# Shaping an antibody against ThiS, side chain by side chain

Our target was the thiamine biosynthesis protein ThiS from Bacteroidota, a small sulfur carrier with a ubiquitin-like fold.

Its sequence: MTITLKYFGLIADITNTNEELYSLEKSDFTTNDLIKELNKRYIGLQNISFAIAVNKSITTTAINLNNNDIIALLPPFAGG

The site spanned helix, strand and loop, and mixed acidic and basic side chains with a few aromatic rings. The binder was an antibody Fv of 225 residues.

Its starting sequences: VH: QITLKESGPTLVKPTQTLTLTCTFSGFPLNSISMVVSWIRQPPGKALEWLASINGRDIKSYNPSLKSRLTVTKDTSKNQVVLTMTNMDPVDTATYYCARERFWGIAYWGQGTLVTVSS VL: DIQMTQSPSSLSTSVGDRVTITCRASQDVDEFVAWYQQKPGKAPKLLIYDANKLESGVASRFSGSGSGTDFTFTISSLQPEDVATYFCQQDLEYPYTFGQGTKLEIK

Predicted complex (target, then binder):
């Protein structure tokens, strides 16, 4: 499974990129799993909250991700 | 098929530097999602995570050991190298290289026992 | 660092019995606990991830439950090949930390 991560505003500054392809070996990967991994890989993300949009729809609960999903990480409305 | 194999010395004297090489196959170490880790296990004791490195060269170290650890990679050789300075008898352990996934550590090398003795 | 404390440290029971091992995290780790089986001279084998999800190719008699700080690993019907040491691990954050292990034997 491959997903596309798009980083906006402050988040792109922390990741030093606007976009990444992310290859996964399993099909039951959730938005919570993604947040956990990004917080581990990008230490600057651990201290801020950000919104997640899956295919342009903002999600507030953990959902399963599918192949070719586009995941946007959107800047917080309150600092970190 | 994903494989990892540890290589290096099995006996090291106190104060010497240990260098271990992990040779892997079956996956590219080329993105943030591809992570190789070093984990050790002293005889009869719990596993202890040492360090991780991903395909974007982002490195993480166990804070209790970070002054002694260096992890590097050579993606052209499918290798990850761990260096640990100032070895002591308490560092005697089986050293594993492993591939992390988002959901735990699914792929492990067979491990190599390193004994630190005068 | 997050401490992982397992109970019991050893367990002896009979083939066909239900086995239960517990693990407590020193702070909230959400669902991010993995369970491993390790046989003498071998690397650990991942059995359970995200507290309750079965790794591909692992027998269905293995299961896990829990969230937050309290986690349980269960073998529904013990088989002879299940003699091993079992470890919990939090994988919420670095440094990854492991339980001290539970040695499982058949009496």
């Amino acid at each position: 499974m491959t997903i596309t991560l798009k980083y906006f505003g402050l988040i792109a500054d922390i990741t030093n990129t606007n976009e990444e392809l992310y290859s996964l070996e399993k099909s039951d990967f959730t938005t919570n799993d993604l947040i956990k991994e990004l917080n581990k890989r990008y230490i600057g993300l651990q201290n801020i909250s950000f919104a997640i949009a899956v295919n342009k729809s903002i999600t507030t609960t953990a959902i399963n991700l599918n192949n070719n999903d586009i995941i946007a990480l959107l800047p917080p409305f309150a600092g970190g | 098929q994903i494989t990892l194999k540890e290589s290096g010395p099995t006996l090291v004297k106190p104060t010497q530097t240990l260098t271990l090489t992990c040779t892997f196959s079956g996956f590219p170490l080329n993105s943030i999602s591809m992570v190789v880790s070093w984990i050790r296990q002293p005889p009869g004791k719990a596993l202890e995570w040492l360090a991780s490195i991903n395909g974007r060269d982002i490195k993480s170290y166990n804070p209790s050991l970070k002054s002694r650890l260096t992890v590097t990679k050579d993606t052209s050789k499918n290798q990850v190298v761990l260096t640990m300075t100032n070895m002591d008898p308490v560092d005697t352990a089986t050293y594993y290289c492993a591939r992390e996934r988002f959901w735990g550590i699914a792929y492990w090398g067979q491990g190599t026992l390193v004994t630190v003795s005068s | 660092d997050i401490q992982m404390t397992q109970s019991p440290s050893s367990l002896s029971t009979s083939v066909g019995d239900r086995v239960t091992i517990t693990c407590r995290a020193s702070q909230d780790v959400d669902e991010f606990v993995a369970w491993y089986q390790q046989k003498p001279g071998k690397a650990p084998k991942l059995l359970i991830y995200d507290a309750n999800k079965l790794e591909s190719g692992v027998a269905s008699r293995f299961s896990g439950s829990g969230s937050g700080t309290d986690f349980t690993f269960t073998i529904s019907s013990l088989q002879p090949e299940d003699v091993a040491t079992y470890f919990c691990q939090q994988d919420l954050e670095y440094p990854y930390t492991f339980g001290q292990g539970t040695k499982l034997e058949i009496k």

We will mark the antibody's heavy and light chains H: and L:, so residues without a prefix belong to ThiS. Numbering runs sequentially along each chain. To get our bearings, Glu20 through Ser23 lay on a strand, Glu25 through Phe29 in a loop, and Asn32 through Arg41 along a helix, with Tyr42 just beyond.

Every structure here was predicted by computer, and every outcome came from scoring its interface, with nothing measured. Each variant was made from the running best and compared with it. At first that was the starting design, which could not be placed reliably on ThiS.

## Variant 1: H:R56S

The replacement H:R56S, in CDR-H2, was predicted to be harmless, though it brought no gain. It traded a long, positive side chain for a short, polar one. Neither version settled into a trustworthy pose, so we had no contacts to compare, and the starting design stayed.

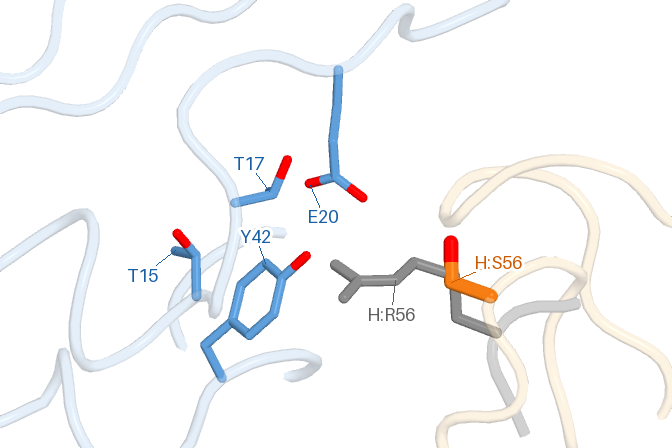
H:R56S is shown with the old side chain in gray, the new one in orange, and target residues Thr15, Thr17, Glu20 and Tyr42 in blue. Each close-up shows one of several predicted models, with close polar atoms joined by dashes; a bond that most other predictions lack is treated as absent in the text.

## Variant 2: H:I58W

With H:I58W, also in CDR-H2, the design was inferior by the score, and isoleucine was retained. Tryptophan needs considerably more room, but with both poses uncertain, we could not trace the loss to any contact.

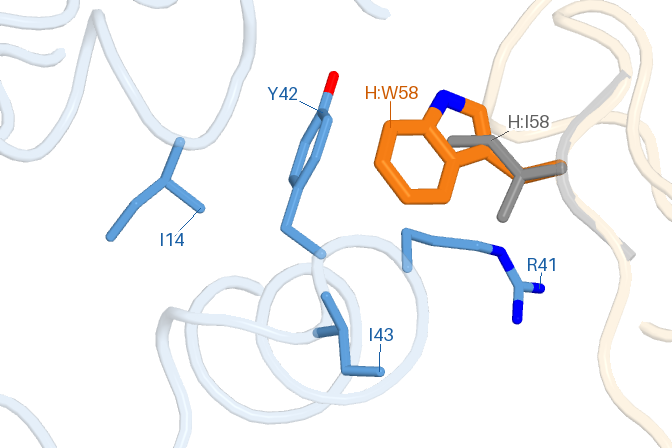
H:I58W appears with target residues Ile14, Arg41, Tyr42 and Ile43.

## Variant 3: L:D50Y

Over in CDR-L2, predicted affinity fell with L:D50Y. A small acid had given way to a neutral aromatic ring. The antibody's placement was doubtful before and after, which left the cause open, and the replacement was dropped.

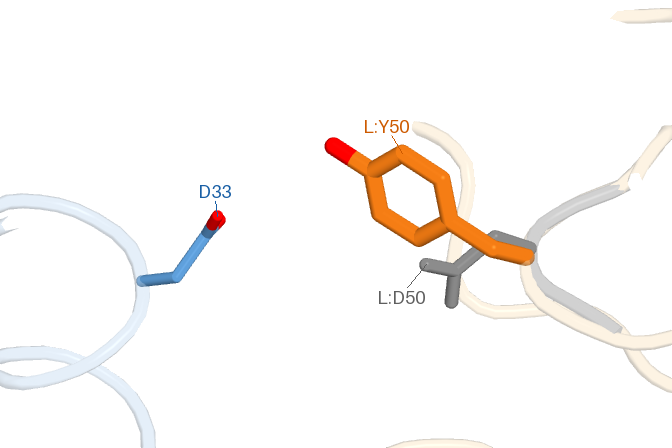
L:D50Y is drawn with target Asp33, the old binder superimposed on the new pose.

## Variant 4: H:R56W

Back in CDR-H2, H:R56W was predicted to be harmful. Serine had been tolerated here, so the bulky ring seemed a likelier cause than the missing charge, although there was no dependable pose to check that against. The starting design remained the running best.

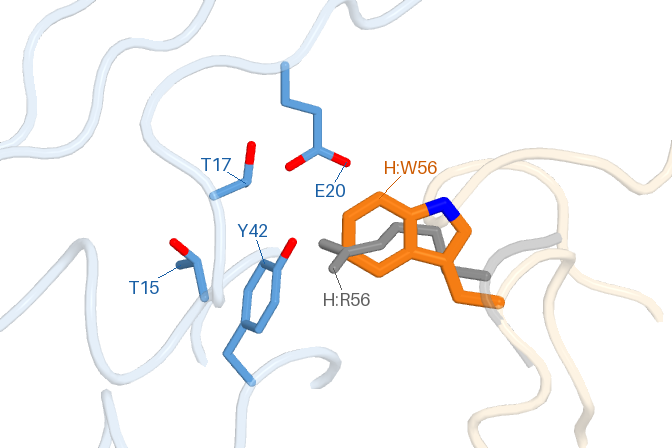
H:R56W is seen alongside target residues Thr15, Thr17, Glu20 and Tyr42.

## Variant 5: H:F102G

The modelled interface improved with H:F102G, in CDR-H3, and this variant became the running best. With phenylalanine the antibody had lacked a well-defined position on ThiS. Now it had one, in which the backbone of H:Gly102 formed a hydrogen bond to Lys36 on the target helix.

Why would removing a side chain help? Glycine takes up little space and permits backbone angles that other residues disfavor. Either property may have let the loop settle against the helix.

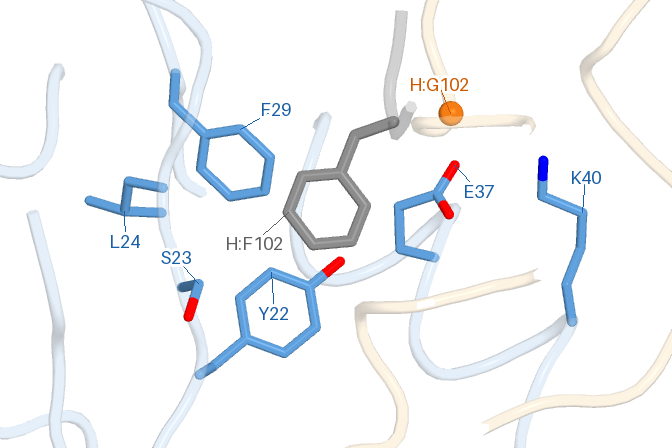
H:F102G is shown among target residues Tyr22, Ser23, Leu24, Phe29, Glu37 and Lys40.

## Variant 6: L:L92Y

L:L92Y, in CDR-L3, left predicted affinity about where it was. The leucine had rested against Lys36, whereas the tyrosine only grazed Lys36 and Lys40. Apparently, close packing by this side chain contributed little. Leucine stayed.

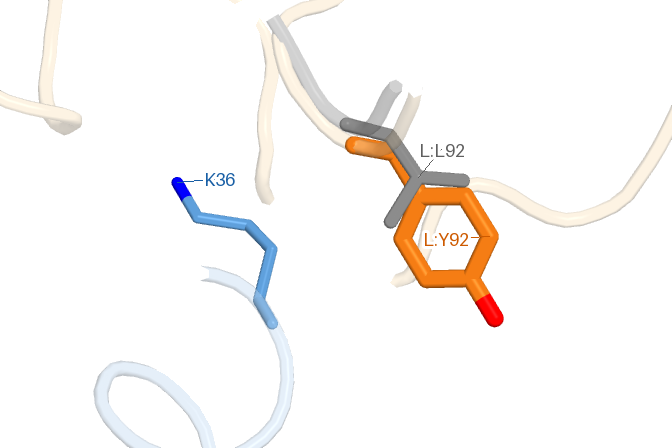
L:L92Y is pictured with target Lys36.

## Variant 7: L:Y94E

In the same loop, L:Y94E made the modelled interface deteriorate sharply, and it was discarded. L:Tyr94 had packed against Lys40 and hydrogen-bonded to Arg41. With glutamate there, the antibody could no longer be placed with confidence.

You might expect an acid to suit two basic neighbors. But lysine and arginine also have long hydrocarbon stems, and an aromatic ring offers those a broad surface. Losing that surface plausibly cost more than the charge could repay.

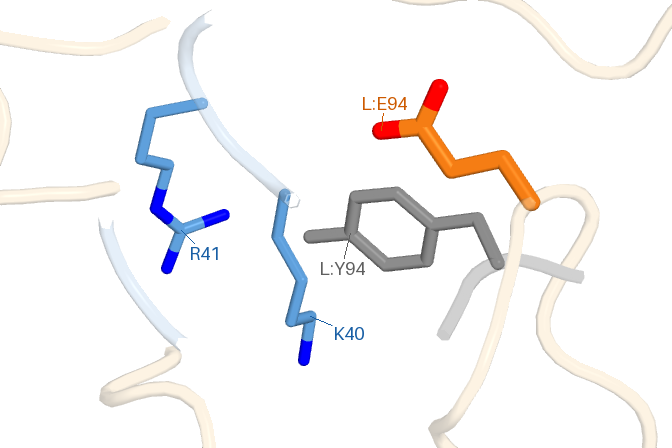
L:Y94E appears with target residues Lys40 and Arg41.

## Variant 8: H:I32G

The CDR-H1 replacement H:I32G came out roughly level by the score and was not carried forward. Isoleucine had lain against Glu20, Tyr22 and Tyr42, with a backbone hydrogen bond to Arg41. Glycine merely brushed Glu20, Tyr22 and Arg41. Meanwhile, H:Val35 picked up packing against Arg41, which may have offset the loss.

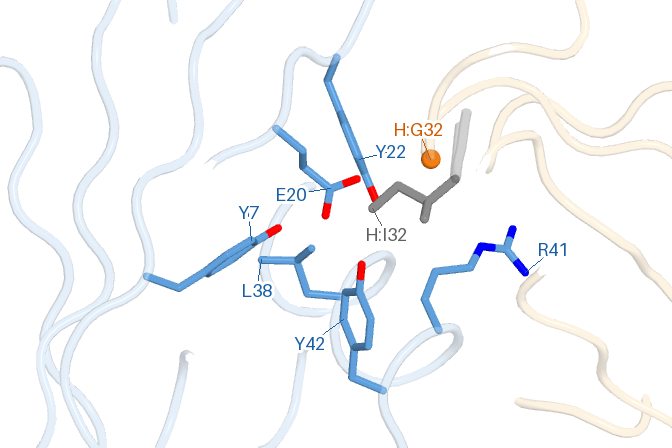
H:I32G is drawn with target residues Tyr7, Glu20, Tyr22, Leu38, Arg41 and Tyr42.

## Variant 9: L:F32Y

Predicted affinity rose greatly with L:F32Y, in CDR-L1, which joined H:F102G in the running best. Phenylalanine had packed against Lys36. Tyrosine preserved that contact and added a hydrogen bond to Asp33.

Notice how small the chemical change was: one hydroxyl group. Asp33 and Lys36 sat about a helical turn apart, so a ring already lying on the lysine was probably well placed to present a donor to the acid.

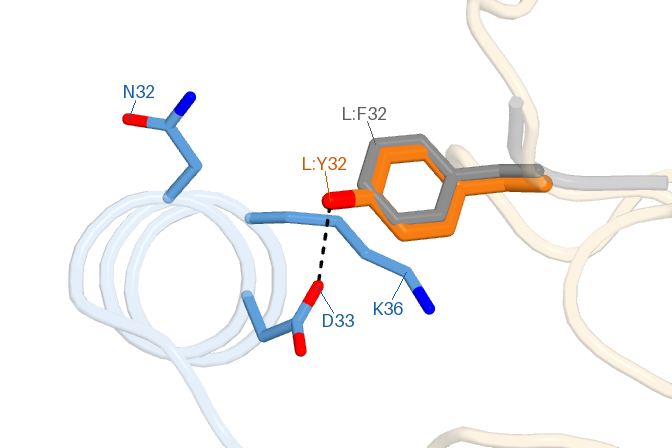
L:F32Y is shown with target residues Asn32, Asp33 and Lys36.

## Variant 10: H:W103K

H:W103K, in CDR-H3, was predicted to be helpful and was added to the running best. Tryptophan had leaned on Leu24, Lys26 and Phe29. Lysine ran along Lys26, Asp28, Phe29 and Asp33, and formed a salt bridge with Asp33. Its stem seemingly supplied packing while its charged tip suited the acidic patch.

The surroundings shifted too. H:Ser33 gained contact with Ser23. Target Lys26 lost a salt bridge to L:Asp50, but also an unfavorable approach to L:Lys53. Like charges drew together elsewhere, H:Glu100 near Glu37 and H:Arg101 near Lys26. The gain was therefore probably the balance of several changes.

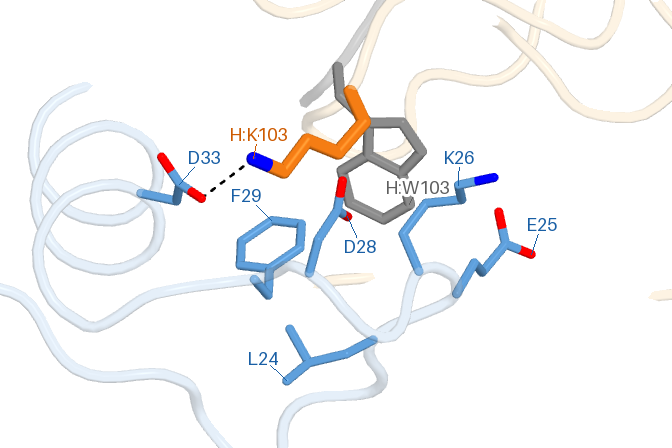
H:W103K is seen with target residues Leu24, Glu25, Lys26, Asp28, Phe29 and Asp33.

## Variant 11: H:G102L

Next door, H:G102L was far inferior by the score, so glycine stayed. Leucine made contact with Tyr22, Phe29 and Glu37, but the backbone hydrogen bond to Lys36 disappeared, and H:Lys103 came away from Lys26 and Asp28.

Some changes looked favorable, including H:Arg101 packing against Glu25 and a salt bridge from L:Lys53 to Asp28, yet they did not compensate. A reasonable inference is that making room for leucine displaced the loop.

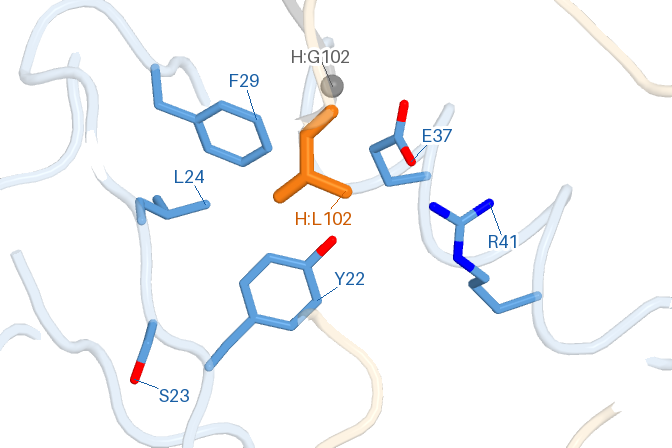
H:G102L is pictured among target residues Tyr22, Ser23, Leu24, Phe29, Glu37 and Arg41.

## Variant 12: H:I32Y

The modelled interface deteriorated with H:I32Y, in CDR-H1, and the running best stood. Tyrosine kept isoleucine's packing partners, extended to Leu38 and Arg41, and hydrogen-bonded to the backbone of Glu37. Arg41 also gained packing from H:Val35 and H:Ile58, and a salt bridge with H:Glu100.

Against that, the backbone hydrogen bond to Arg41 was lost, as was the packing of H:Lys103 against Asp33. Those losses may have mattered, but the contacts alone did not explain the decline.

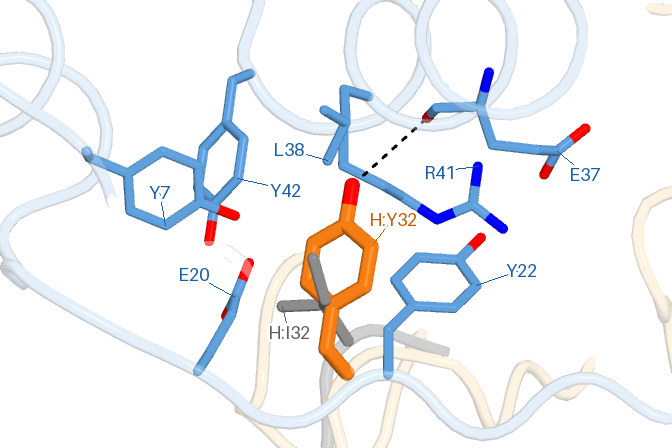
H:I32Y appears with target residues including Glu20, Tyr22, Glu37, Leu38, Arg41 and Tyr42.

## Variant 13: L:D91E

Lengthening an acid in CDR-L3, through L:D91E, made no real difference to predicted affinity. Aspartate had formed a salt bridge with Lys36 and backbone hydrogen bonds to Lys36 and Lys40. Glutamate held on to only the bond to Lys40. A new salt bridge between L:Lys53 and Asp28 perhaps made up the difference. Aspartate was retained.

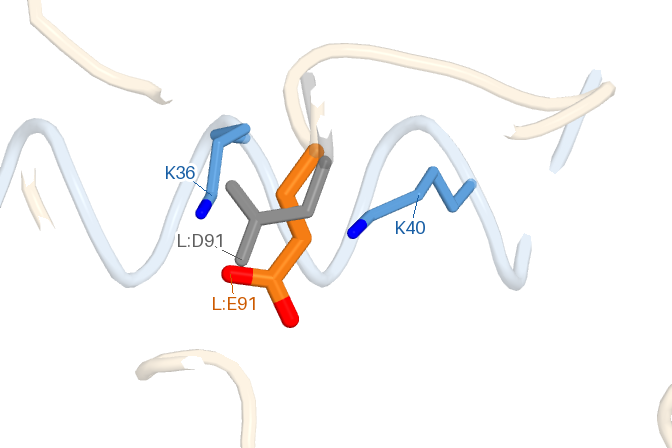
L:D91E is drawn with target residues Lys36 and Lys40.

## Variant 14: H:Y107N

At the end of CDR-H3, H:Y107N was predicted to be harmless, without displacing the running best. Tyrosine had only skimmed Glu25, and asparagine made no consistent contact with ThiS. That fitted a position at the rim of the interface, with little to lose.

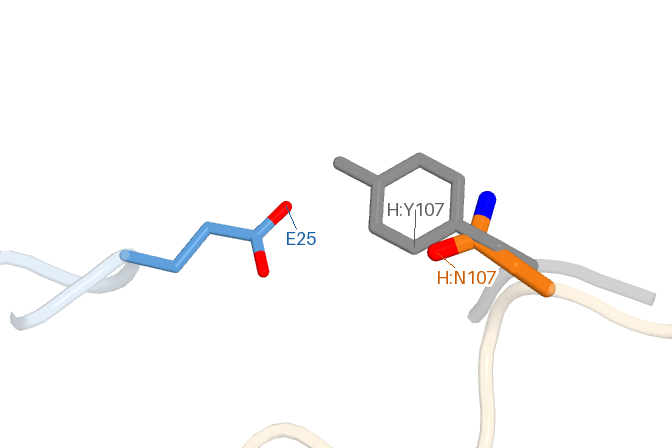
H:Y107N is shown with target Glu25.

## Variant 15: H:M34I

The modelled interface fared about the same after H:M34I, in CDR-H1. Flexible methionine had made glancing contact with Ser23, while the shorter, branched isoleucine had no lasting partner on the target. Neither appeared to contribute much directly, and methionine stayed.

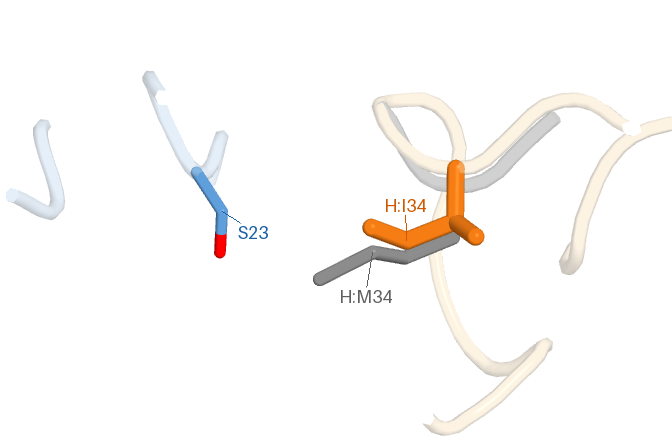
H:M34I is pictured with target Ser23.

## Variant 16: H:G102K

Predicted affinity fell steeply with H:G102K, in CDR-H3, and the replacement was set aside. Lysine lay against Leu24, Phe29 and Glu37, and the backbone hydrogen bond to Lys36 survived. Hydrogen bonds also appeared from H:Lys103 to the backbone of Asp28 and from L:Tyr94 to Arg41.

Now compare this with leucine. One variant kept the Lys36 bond and the other lost it, but both cost H:Lys103 its packing against Lys26 and Asp28. Together with the original phenylalanine, they suggested that a large side chain here disturbed the loop, whatever its chemistry.

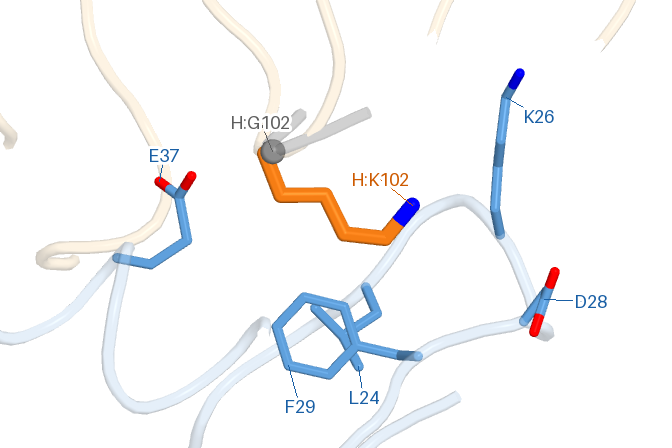
H:G102K is seen among target residues Leu24, Lys26, Asp28, Phe29 and Glu37.

## Variant 17: H:K103D

Reversing a charge in CDR-H3 with H:K103D was predicted to be harmful, so lysine was kept. Aspartate touched only Lys26, giving up the packing against Asp28, Phe29 and Asp33 along with the salt bridge. Elsewhere, H:Arg101 gained contact with Glu25, while L:Leu92 lost its contact with Lys36. Aspartate was probably both too short to span this patch and poorly matched to its acids.

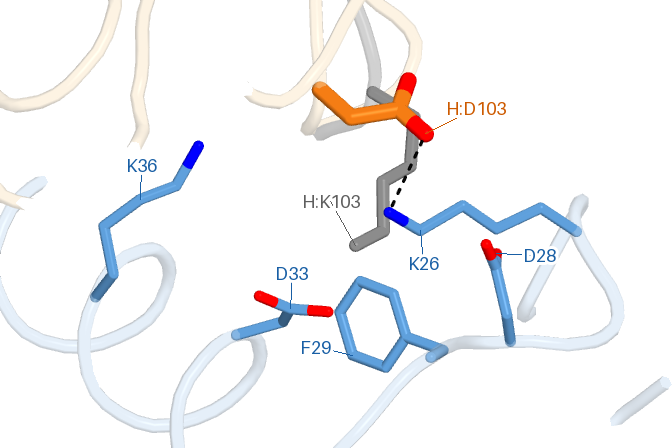
H:K103D appears with target residues Lys26, Asp28, Phe29, Asp33 and Lys36.

## What the predictions favored against ThiS

The overall best was variant 10, carrying H:F102G/W103K and L:F32Y. It was far superior to the start by the score, and its interface was predicted with confidence.

Its sequences: VH: QITLKESGPTLVKPTQTLTLTCTFSGFPLNSISMVVSWIRQPPGKALEWLASINGRDIKSYNPSLKSRLTVTKDTSKNQVVLTMTNMDPVDTATYYCARERGKGIAYWGQGTLVTVSS VL: DIQMTQSPSSLSTSVGDRVTITCRASQDVDEYVAWYQQKPGKAPKLLIYDANKLESGVASRFSGSGSGTDFTFTISSLQPEDVATYFCQQDLEYPYTFGQGTKLEIK

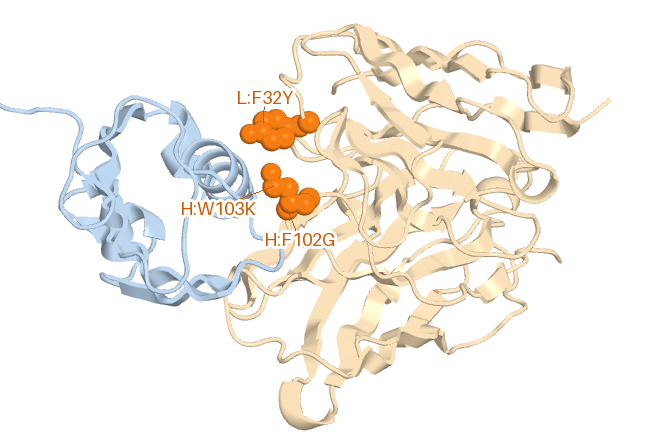
The whole final complex is shown with ThiS in pale blue, the antibody in pale orange, and the side chains that differ from the start as orange spheres.

So what did this target ask of a binder? In CDR-H3, the predictions favored glycine at H:102, followed by a long, positive side chain at H:103 that could lie along the target loop and reach Asp33. Along the helix, they favored tyrosines: L:Tyr32 to cover Lys36 and hydrogen-bond to Asp33, and L:Tyr94 to rest against Lys40.

Other contacts surrounded these in the final model. L:Tyr96 engaged Lys40, L:Tyr49 hydrogen-bonded to Asp28, and salt bridges joined H:Arg99 to Glu25 and L:Glu55 to Lys26, though no variant tested them. H:Arg56 paired with Glu20 and H:Ile58 lay against Tyr42, but both were varied only while the pose was uncertain. Positions H:34, H:107, L:91 and L:92 each tolerated the replacement tried, and H:32 tolerated shrinking.

The predictions argued against tryptophan at H:56 or H:58 and tyrosine at L:50, at least in the starting design, and against tyrosine at H:32 or aspartate at H:103. Most strongly, they argued against exchanging the ring at L:94 for an acid, or putting a large side chain at H:102, even one that made new contacts.